# Side-chain replacements in a minibinder against an IrrE N-terminal-like protein

The target, an IrrE N-terminal-like domain-containing protein from Candidatus Saccharibacteria, is modelled with this sequence: MSSLIHKLKTTHPDIAFVQGEEFLWSPSNRTIFYNPEAPQASLLLLHEFSHSVLDHHTYNRDVELIAMESAAWEHAATLAEKYAVRFNDDVVQDHLDTYREWLHARSLCPECTANGYQTTTNTYQCPACLHQWRVNEARICALRRYKVQTPTR

The 68-residue minibinder starts from this sequence: SDEIRKIFRRIEKKFLKYMKELEDRIDEAKKNGDPDAFGFAVFLLLIVQRFYQFFRQFRKKIRKILKR

In silico complex, binder last:
């Protein structure tokens, strides 16, 4: 873990690495948080580092976040090869599934259960029954994902 | 067995390919300012994601029965 962080700091010396309980990229602080005791810790570290390389910070629609996460995993795969970190497809898809479940839940119309479309950062509308609903705060400034325990929405 | 695992991997690769193609179409529709293409691609992506999640859950159950 410390050897990997040293290599990453060499390529991006402006990024801080802080040990904690979870994995996330904080674009406002230019800081990566990581948990070295977690399963697949090196791979999850590369994922968060990939957000920094891709300069991920904000998005306007929930589907854009899933695309950003997918792009971060694609970049992490190249880094895993470069730094000889074992790449685990199931970890990647389990991580992306938390965002897929999140998007599905937020887009379900509470009146008719059809999937709606997002009209603002926190509002959806059903194309079938025209109902509008608000959703909770988006996952913007803490692009956190794999915790030691099961993620919540 | 190895044959079942290979079948599941091939099915998974198809799901991932379709989701990637839809993500690319969403990005293109956003760049082009085409809200109809954007909305349709998002709709299809949501459907494919639900089928993929079901497939992953089914695969996990089969692996448990076969002790994989």
């Amino acid at each position: 873990m410390s050897s990997l962080i040293h290599k990453l700091k060499t390529t991006h010396p402006d990024i801080a690495f802080v040990q904690g309980e979870e994995f996330l990229w904080s674009p406002s602080n230019r800081t990566i948080f990581y948990n070295p005791e977690a399963p697949q810790a090196s791979l999850l570290l590369l994922h968060e580092f990939s957000h920094s390389v891709l300069d991920h910070h904000t998005y306007n629609r929930d589907v854009e976040l899933i695309a950003m996460e997918s792009a971060a995993w694609e970049h992490a795969a190249t880094l895993a090869e470069k730094y000889a970190v074992r790449f685990n497809d199931d970890v990647v898809q389990d991580h992306l599934d938390t965002y897929r479940e999140w998007l599905h839940a937020r887009s379900l119309c509470p009146e008719c259960t059809a999937n709606g479309y997002q009209t603002t950062t926190n509002t959806y509308q059903c194309p079938a029954c025209l109902h509008q609903w608000r959703v909770n705060e988006a996952r913007i400034c803490a692009l956190r994902r794999y915790k030691v325990q099961t993620p919540t929405r | 067995s190895d044959e079942i695992r290979k079948i599941f991997r091939r099915i998974e690769k198809k799901f991932l390919k379709y989701m990637k193609e839809l993500e690319d179409r969403i990005d293109e529709a956003k760049k082009n300012g085409d809200p109809d293409a954007f909305g349709f691609a998002v709709f299809l992506l949501l459907i494919v994601q639900r089928f993929y999640q079901f497939f992953r859950q089914f695969r996990k159950k089969i692996r448990k029965i076969l002790k994989r």

The site is largely helical. The binder's second helix runs from target Val63, past Leu103, His104 and Arg100, to an acidic patch formed by Asp90, Asp94 and Asp97. Its first helix reaches target Glu64, Ser70, Glu74 and Arg100. All structures and binding effects here are computed predictions, and experiments might show otherwise.

Each mutant is made from, and compared with, the best design so far, called the parent sequence. Replaced residues always belong to the binder, and the partners they contact belong to the target.

## 1. L16K+Q53V

Leu16, in the first helix, grazes target Gln93, while Gln53, in the second, makes only light contact with Asp97, Arg100 and Glu101. The pair of replacements is predicted to be advantageous, and this mutant becomes the parent sequence. Lys16 forms a salt bridge with Asp89 and rests against Gln93, and Val53 packs against Arg100, although binder Leu46 loses its contact with Asn115. Either the added charge pair or the firmer packing could account for the gain.

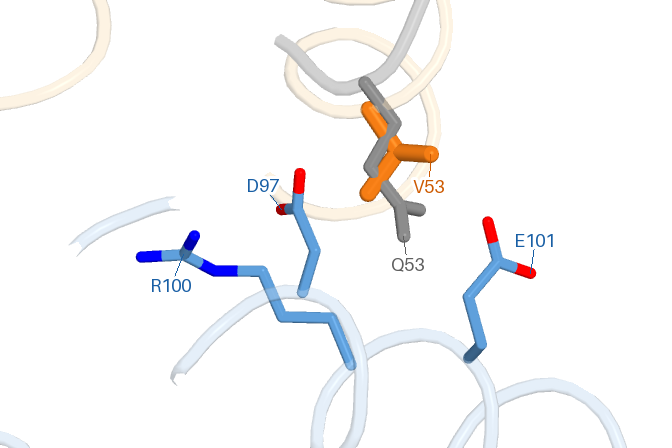
Q53V beside target Asp97, Arg100 and Glu101, with the old side chain in gray, the new one in orange and target residues in blue. Here and below, any dashes link polar atoms that lie close in one sampled model; the description keeps to bonds found in a majority of the models.

## 2. K16A+R56I

Lys16 pairs with target Asp89, and Arg56, in the second helix, bridges Asp90, Asp94 and Asp97; both also lean on Gln93. The mutant is predicted to bind more weakly and is set aside. The binder adopts a different pose, with Ala16 making no lasting contact and Ile56 lying against Arg100. Removing two positive charges from an acidic surface is the likely cause, though their shares cannot be separated.

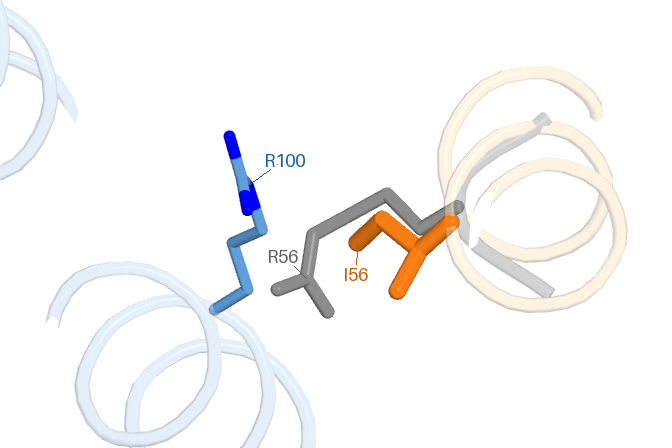
R56I near target Arg100, with the parent superimposed on the mutant's pose.

## 3. E12K

Glu12, in the first helix, sits close to the like charge of target Asp89. Reversing its charge is expected to hurt, so Glu12 stays. Lys12 does form a salt bridge with Asp89, and binder Tyr52 gains a hydrogen bond to Gln93, but Lys16 no longer packs there. The two lysines may compete for one aspartate, so an extra salt bridge need not improve the interface.

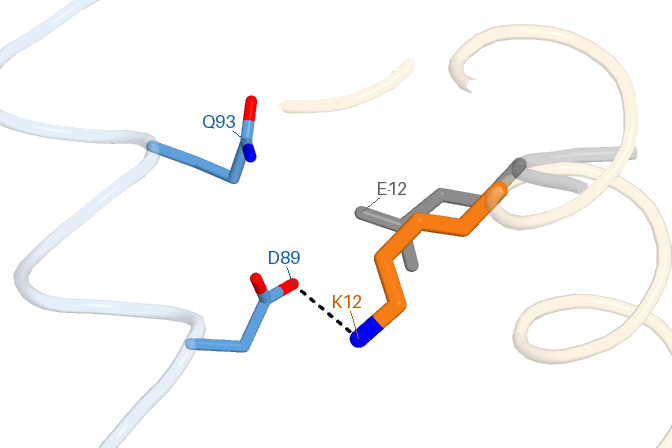
E12K with target Asp89 and Gln93.

## 4. F43Q

Phe43, in the second helix, has no persistent partner on the target. Glutamine is predicted to be tolerated without clear benefit, and the parent sequence stands. Gln43 only brushes Asn115, Tyr117 and Pro127, probably too lightly to matter. Elsewhere, binder Val53 gains contact with Asp97, and Lys20 loses its salt bridge to Glu74.

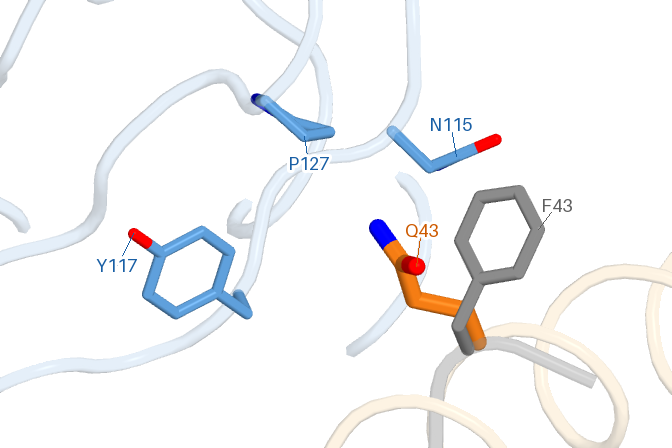
F43Q with target Asn115, Tyr117 and Pro127.

## 5. Q49F+R50L

Midway along the second helix, Gln49 lies against target Arg100 and Arg50 against His104. Replacing both is predicted to be severely damaging, and neither change is kept. The mutant has no reliable placement on the target, so its contacts cannot be read. Hydrophobic side chains may suit this polar, charged surface poorly, but either replacement could be responsible.

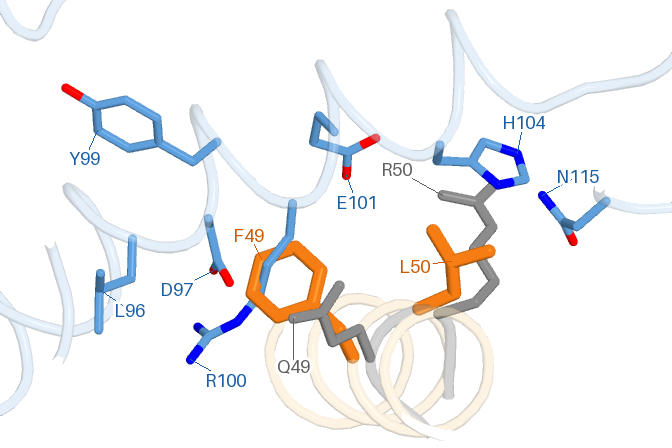
Q49F+R50L overlaid on the parent's pose, with target residues including Arg100 and His104.

## 6. R56E

Arg56 engages all three aspartates of the target's acidic patch. Glutamate here brings a large predicted loss and is rejected. No credible pose emerges, most likely because a negative charge now faces the carboxylates that the arginine held.

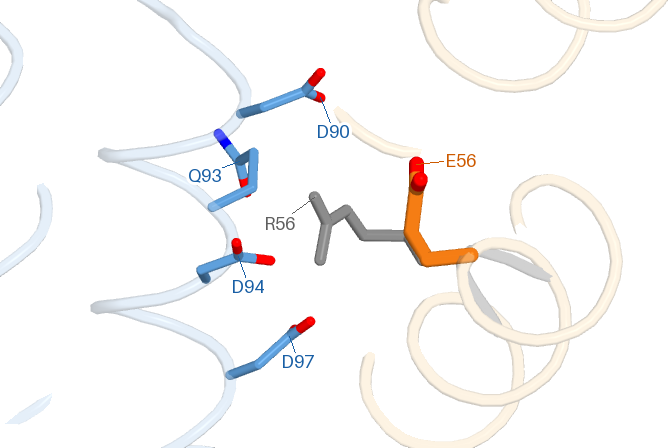
R56E overlaid on the parent's pose, with target Asp90, Gln93, Asp94 and Asp97.

## 7. K20A+L46M

Lys20, in the first helix, forms a salt bridge with target Glu74, and Leu46, in the second, packs against Leu103. The combination is predicted to be harmless but no improvement, leaving the parent sequence in place. Ala20 makes no stable contact, Met46 keeps Leu103 and reaches Ser107, and binder Val53 adds contact with Asp97. The Glu74 bridge appears dispensable, unless the extra packing offsets its loss.

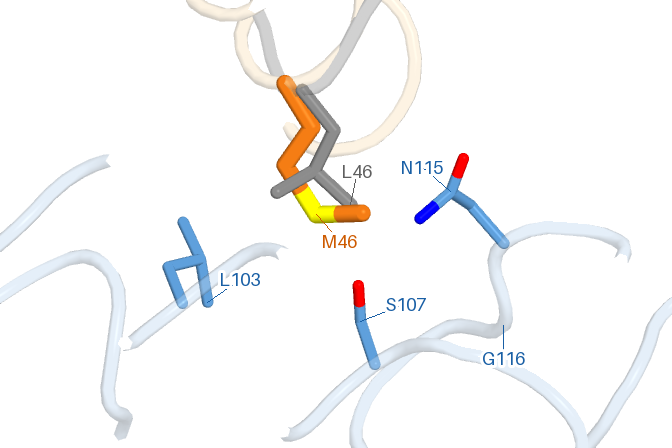
L46M with target Leu103, Ser107, Asn115 and Gly116.

## 8. R56N

Asparagine replaces the arginine that bridges target Asp90, Asp94 and Asp97. This mutant is predicted to bind much more weakly and is discarded. Asn56 makes a hydrogen bond to Asp97, and binder Tyr52 gains one to Gln93. A short, neutral amide seems to lack both the reach and the charge to serve the whole patch.

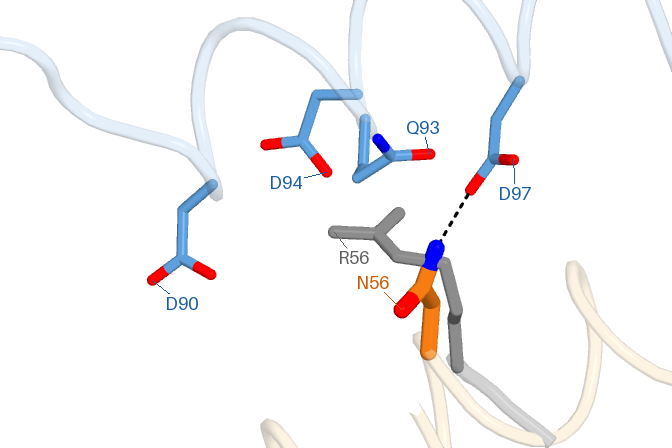
R56N with target Asp90, Gln93, Asp94 and Asp97.

## 9. V42H+R56N

Val42, early in the second helix, rests on target Val63, while Arg56 occupies the acidic patch. Together the replacements are predicted to be very harmful, and both are dropped. The pose shifts and binder Lys20 loses Glu74. His42 touches Val63, Tyr117 and Gln118, hydrogen-bonding to the backbone of the last, while Asn56 again bonds to Asp97. Since R56N alone gives a large predicted loss, the histidine's own effect is unclear, but its contacts do not rescue the mutant.

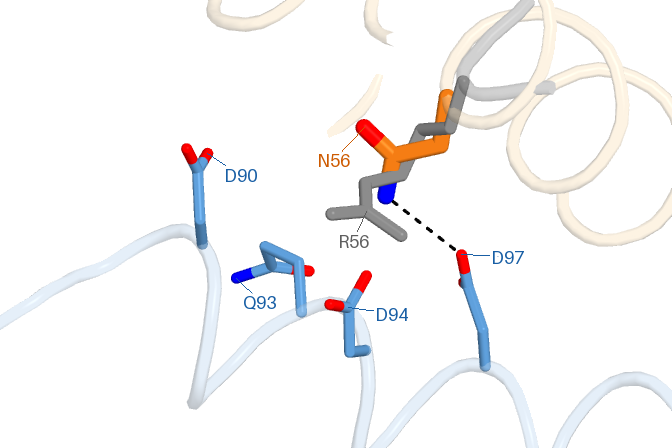
R56N in the double mutant, with target Asp90, Gln93, Asp94 and Asp97.

## 10. R50Y+K60H

Arg50 packs against target His104, and Lys60, further along the second helix, pairs with Asp94. The result is a large predicted loss, so the parent sequence is retained. The binder cannot be placed with confidence. Histidine, usually uncharged, would be a poor substitute in the salt bridge. Both mutants lacking Arg50 also lack a dependable pose, which suggests a role for it without isolating one.

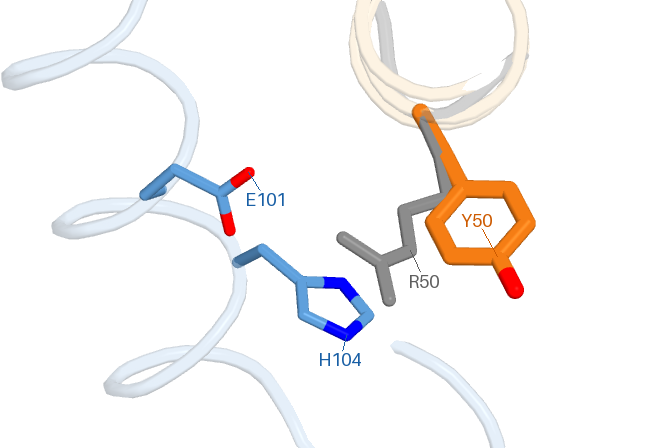
R50Y overlaid on the parent's pose, with target Glu101 and His104.

## 11. L46V

Leu46 makes a hydrophobic contact with target Leu103. Shortening it to valine is predicted to be tolerated, with no clear gain, and is not adopted here. Val46 touches Leu103, His104 and Asn115. Binder Phe43 gains Asn115 and Val53 gains Asp97, while Lys20 loses Glu74. The position seems to accept aliphatic side chains of several sizes.

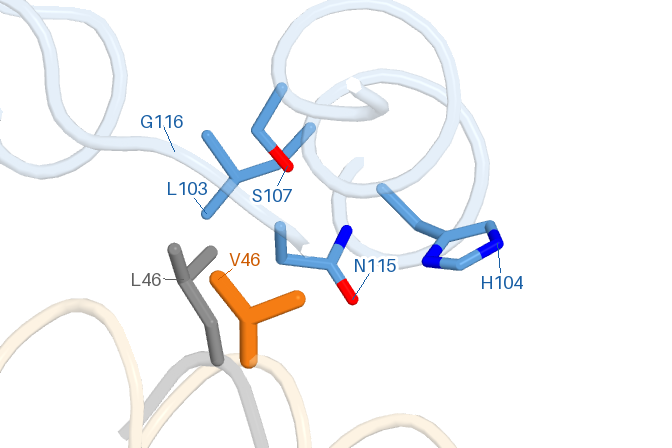
L46V with target Leu103, His104, Ser107, Asn115 and Gly116.

## 12. R56T

Threonine takes the place of Arg56, which holds the target's three aspartates and packs on Gln93. The replacement is expected to hurt and is not kept. The binder moves to another pose, with Thr56 against Arg100, much as with isoleucine. Without the positive charge, little apparently holds this part of the helix over the acidic patch.

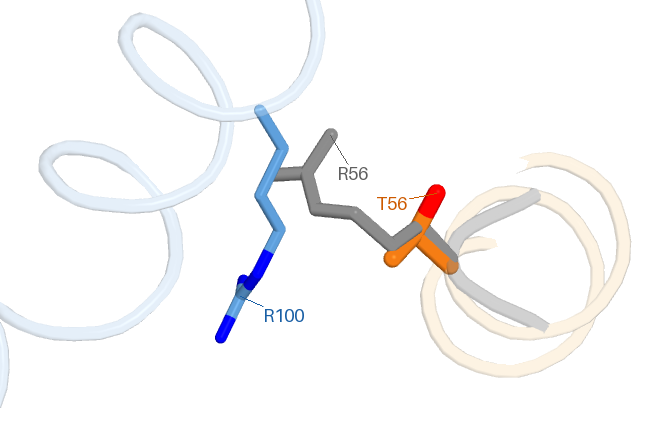
R56T near target Arg100, with the parent superimposed on the mutant's pose.

## 13. M19Q

Met19 extends from the first helix to pack against target Arg100. Glutamine is predicted to be strongly damaging, so the methionine remains. Gln19 merely skims Ser70 and Arg100, and binder Lys20 loses Glu74. That bridge also disappears in tolerated mutants, so the likelier cause is weaker nonpolar packing against the long Arg100 side chain.

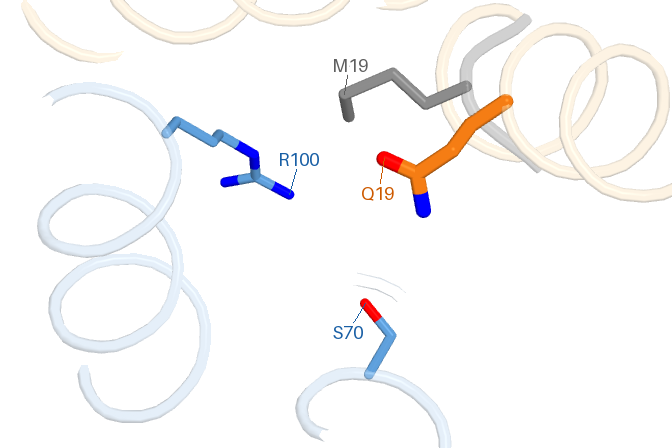
M19Q with target Ser70 and Arg100.

## 14. R59Y+R63F

Binder Arg59 and Arg63, late in the second helix, both form salt bridges with target Asp90. Exchanging them for aromatic residues is predicted to be harmless, though without benefit, and the parent sequence is unchanged. Tyr59 scarcely reaches Asp90, and Phe63 has no regular partner. These outer bridges may be redundant while Arg56 engages the same aspartate.

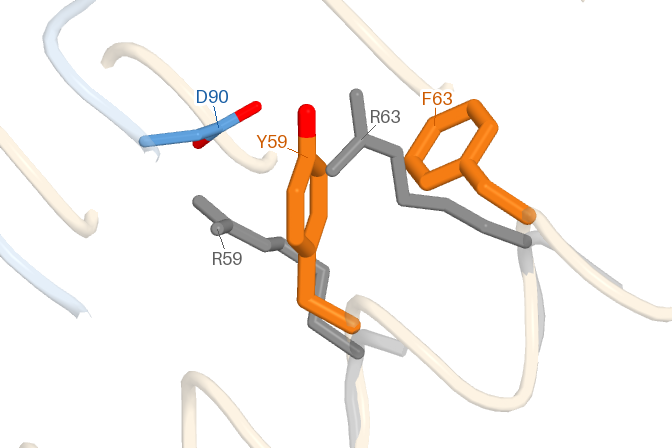
R59Y+R63F with target Asp90.

## 15. F43I

Phe43 makes no sustained contact with the target. Isoleucine is predicted to be helpful, and this mutant becomes the parent sequence. Ile43 packs against Tyr117 and Pro127, although binder Lys20 loses Glu74 and Val42 loses Val63. A compact, branched hydrophobic side chain probably fits these two rings better than bulky phenylalanine or polar glutamine does.

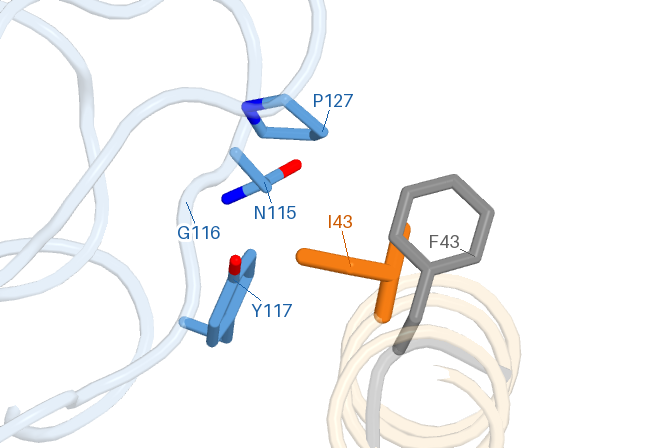
F43I with target Asn115, Gly116, Tyr117 and Pro127.

## 16. K16T+K30H

Lys16 and Lys30, both in the first helix, form salt bridges with target Asp89 and Glu64, respectively. The mutant is predicted to bind far more weakly and is rejected. In a different pose, Thr16 lightly touches Val63, Ile66 and Ala67, while His30 has no stable contact. The two well-separated bridges may fix the helix's orientation, though neither is tested alone.

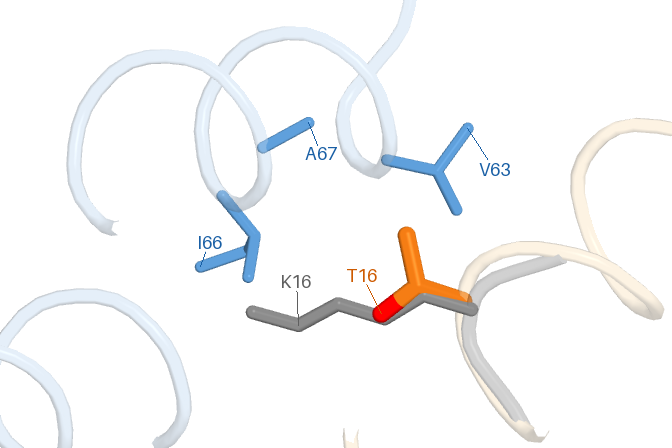
K16T near target Val63, Ile66 and Ala67, with the parent superimposed on the mutant's pose.

## 17. R56T

In the parent sequence carrying Ile43, Arg56 bridges the three target aspartates, packs on Gln93 and hydrogen-bonds to the Asp90 backbone. Threonine now gives a large predicted loss, and the arginine is retained. The pose again changes, bringing Thr56 against Arg100. The improved packing at position 43 apparently cannot substitute for the charged anchor.

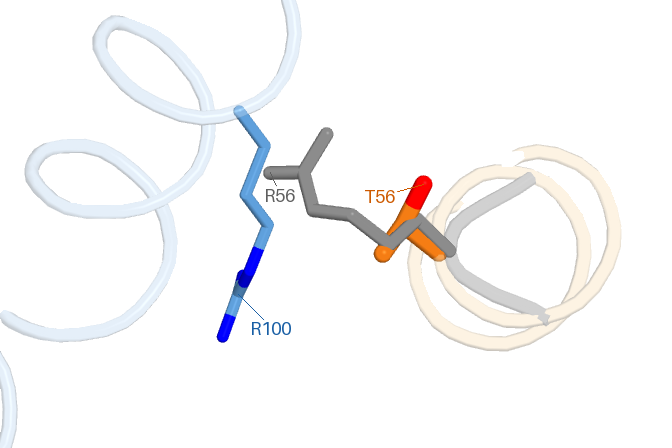
R56T in the Ile43 background near target Arg100, with the parent superimposed on the mutant's pose.

## 18. L46V

Leu46 still packs against target Leu103, but now lies one helical turn from binder Ile43. Here valine is predicted to be advantageous, and the mutant becomes the parent sequence. Val46 contacts Leu103 and His104, binder Val42 regains Val63, and Val53 adds Glu101. The same replacement was neutral beside Phe43, so the two smaller side chains may together let the helix seat more closely.

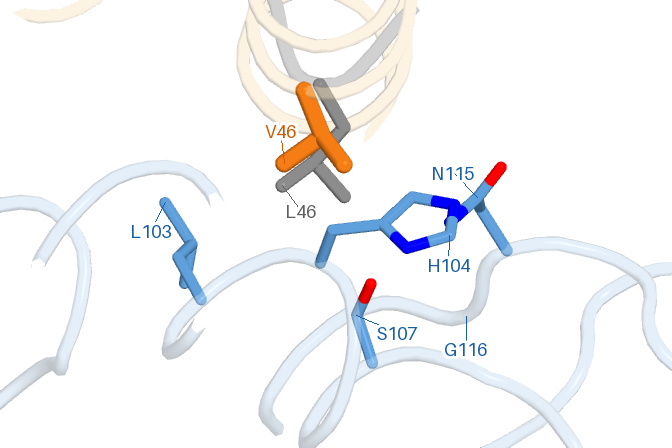
L46V in the Ile43 background, with target Leu103, His104, Ser107, Asn115 and Gly116.

## 19. F38I+Q57K

On the second helix, Phe38 lies against target Arg61, and Gln57 grazes Glu101. The pair is predicted to leave binding essentially unchanged and is not carried forward. Ile38 loses the Arg61 contact, whereas Lys57 forms a salt bridge with Glu101. The effects may cancel, or both may be small.

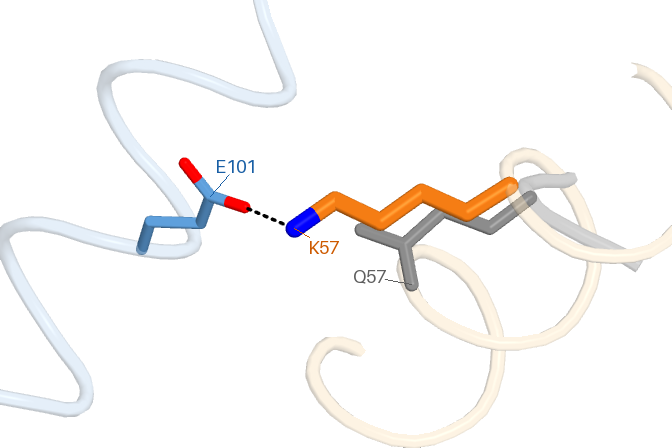
Q57K with target Glu101.

## The final design and what the target favors

The best design carries L16K+F43I+L46V+Q53V and has this sequence: SDEIRKIFRRIEKKFKKYMKELEDRIDEAKKNGDPDAFGFAVILLVIVQRFYVFFRQFRKKIRKILKR

It is predicted to bind much more tightly than the starting design, and its interface is modelled with confidence.

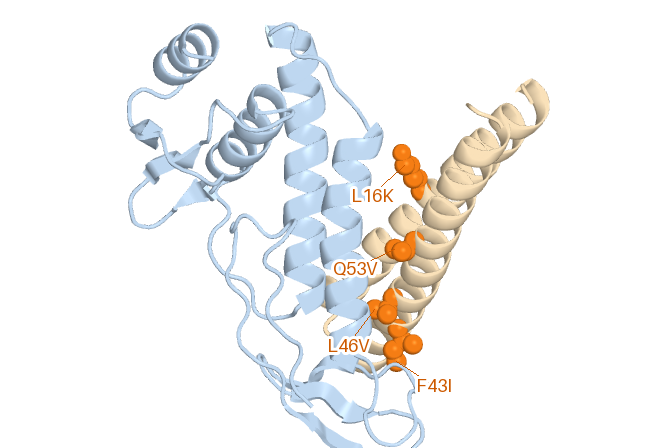
The final complex, with the target in pale blue, the binder in pale orange and side chains that differ from the start as orange spheres.

The predictions most clearly favor a long, positively charged side chain at binder position 56, where arginine spans target Asp90, Asp94 and Asp97. Acidic, short polar and branched substitutes all fare worse. They also support keeping Lys16 opposite Asp89, Lys30 opposite Glu64, Lys60 opposite Asp94, and Gln49 and Arg50 against Arg100 and His104, although this evidence comes only from paired replacements.

For packing, the predictions favor compact hydrophobic residues along the second helix: Ile43 against target Tyr117 and Pro127, and, alongside it, Val46 against Leu103 and His104. Val53 lies on Arg100, though its benefit is not separated from that of Lys16. Methionine is preferred to glutamine at position 19, even though it has no steady target contact in the final model.

Salt bridges are not equally valuable. Those from binder Lys20, Arg59 and Arg63 appear expendable, and adding one through Lys12 is predicted to be harmful. The models thus argue against crowding target Asp89 with a second lysine, making position 19 polar, making positions 49 and 50 both hydrophobic and, above all, removing the positive charge at the center of the acidic patch.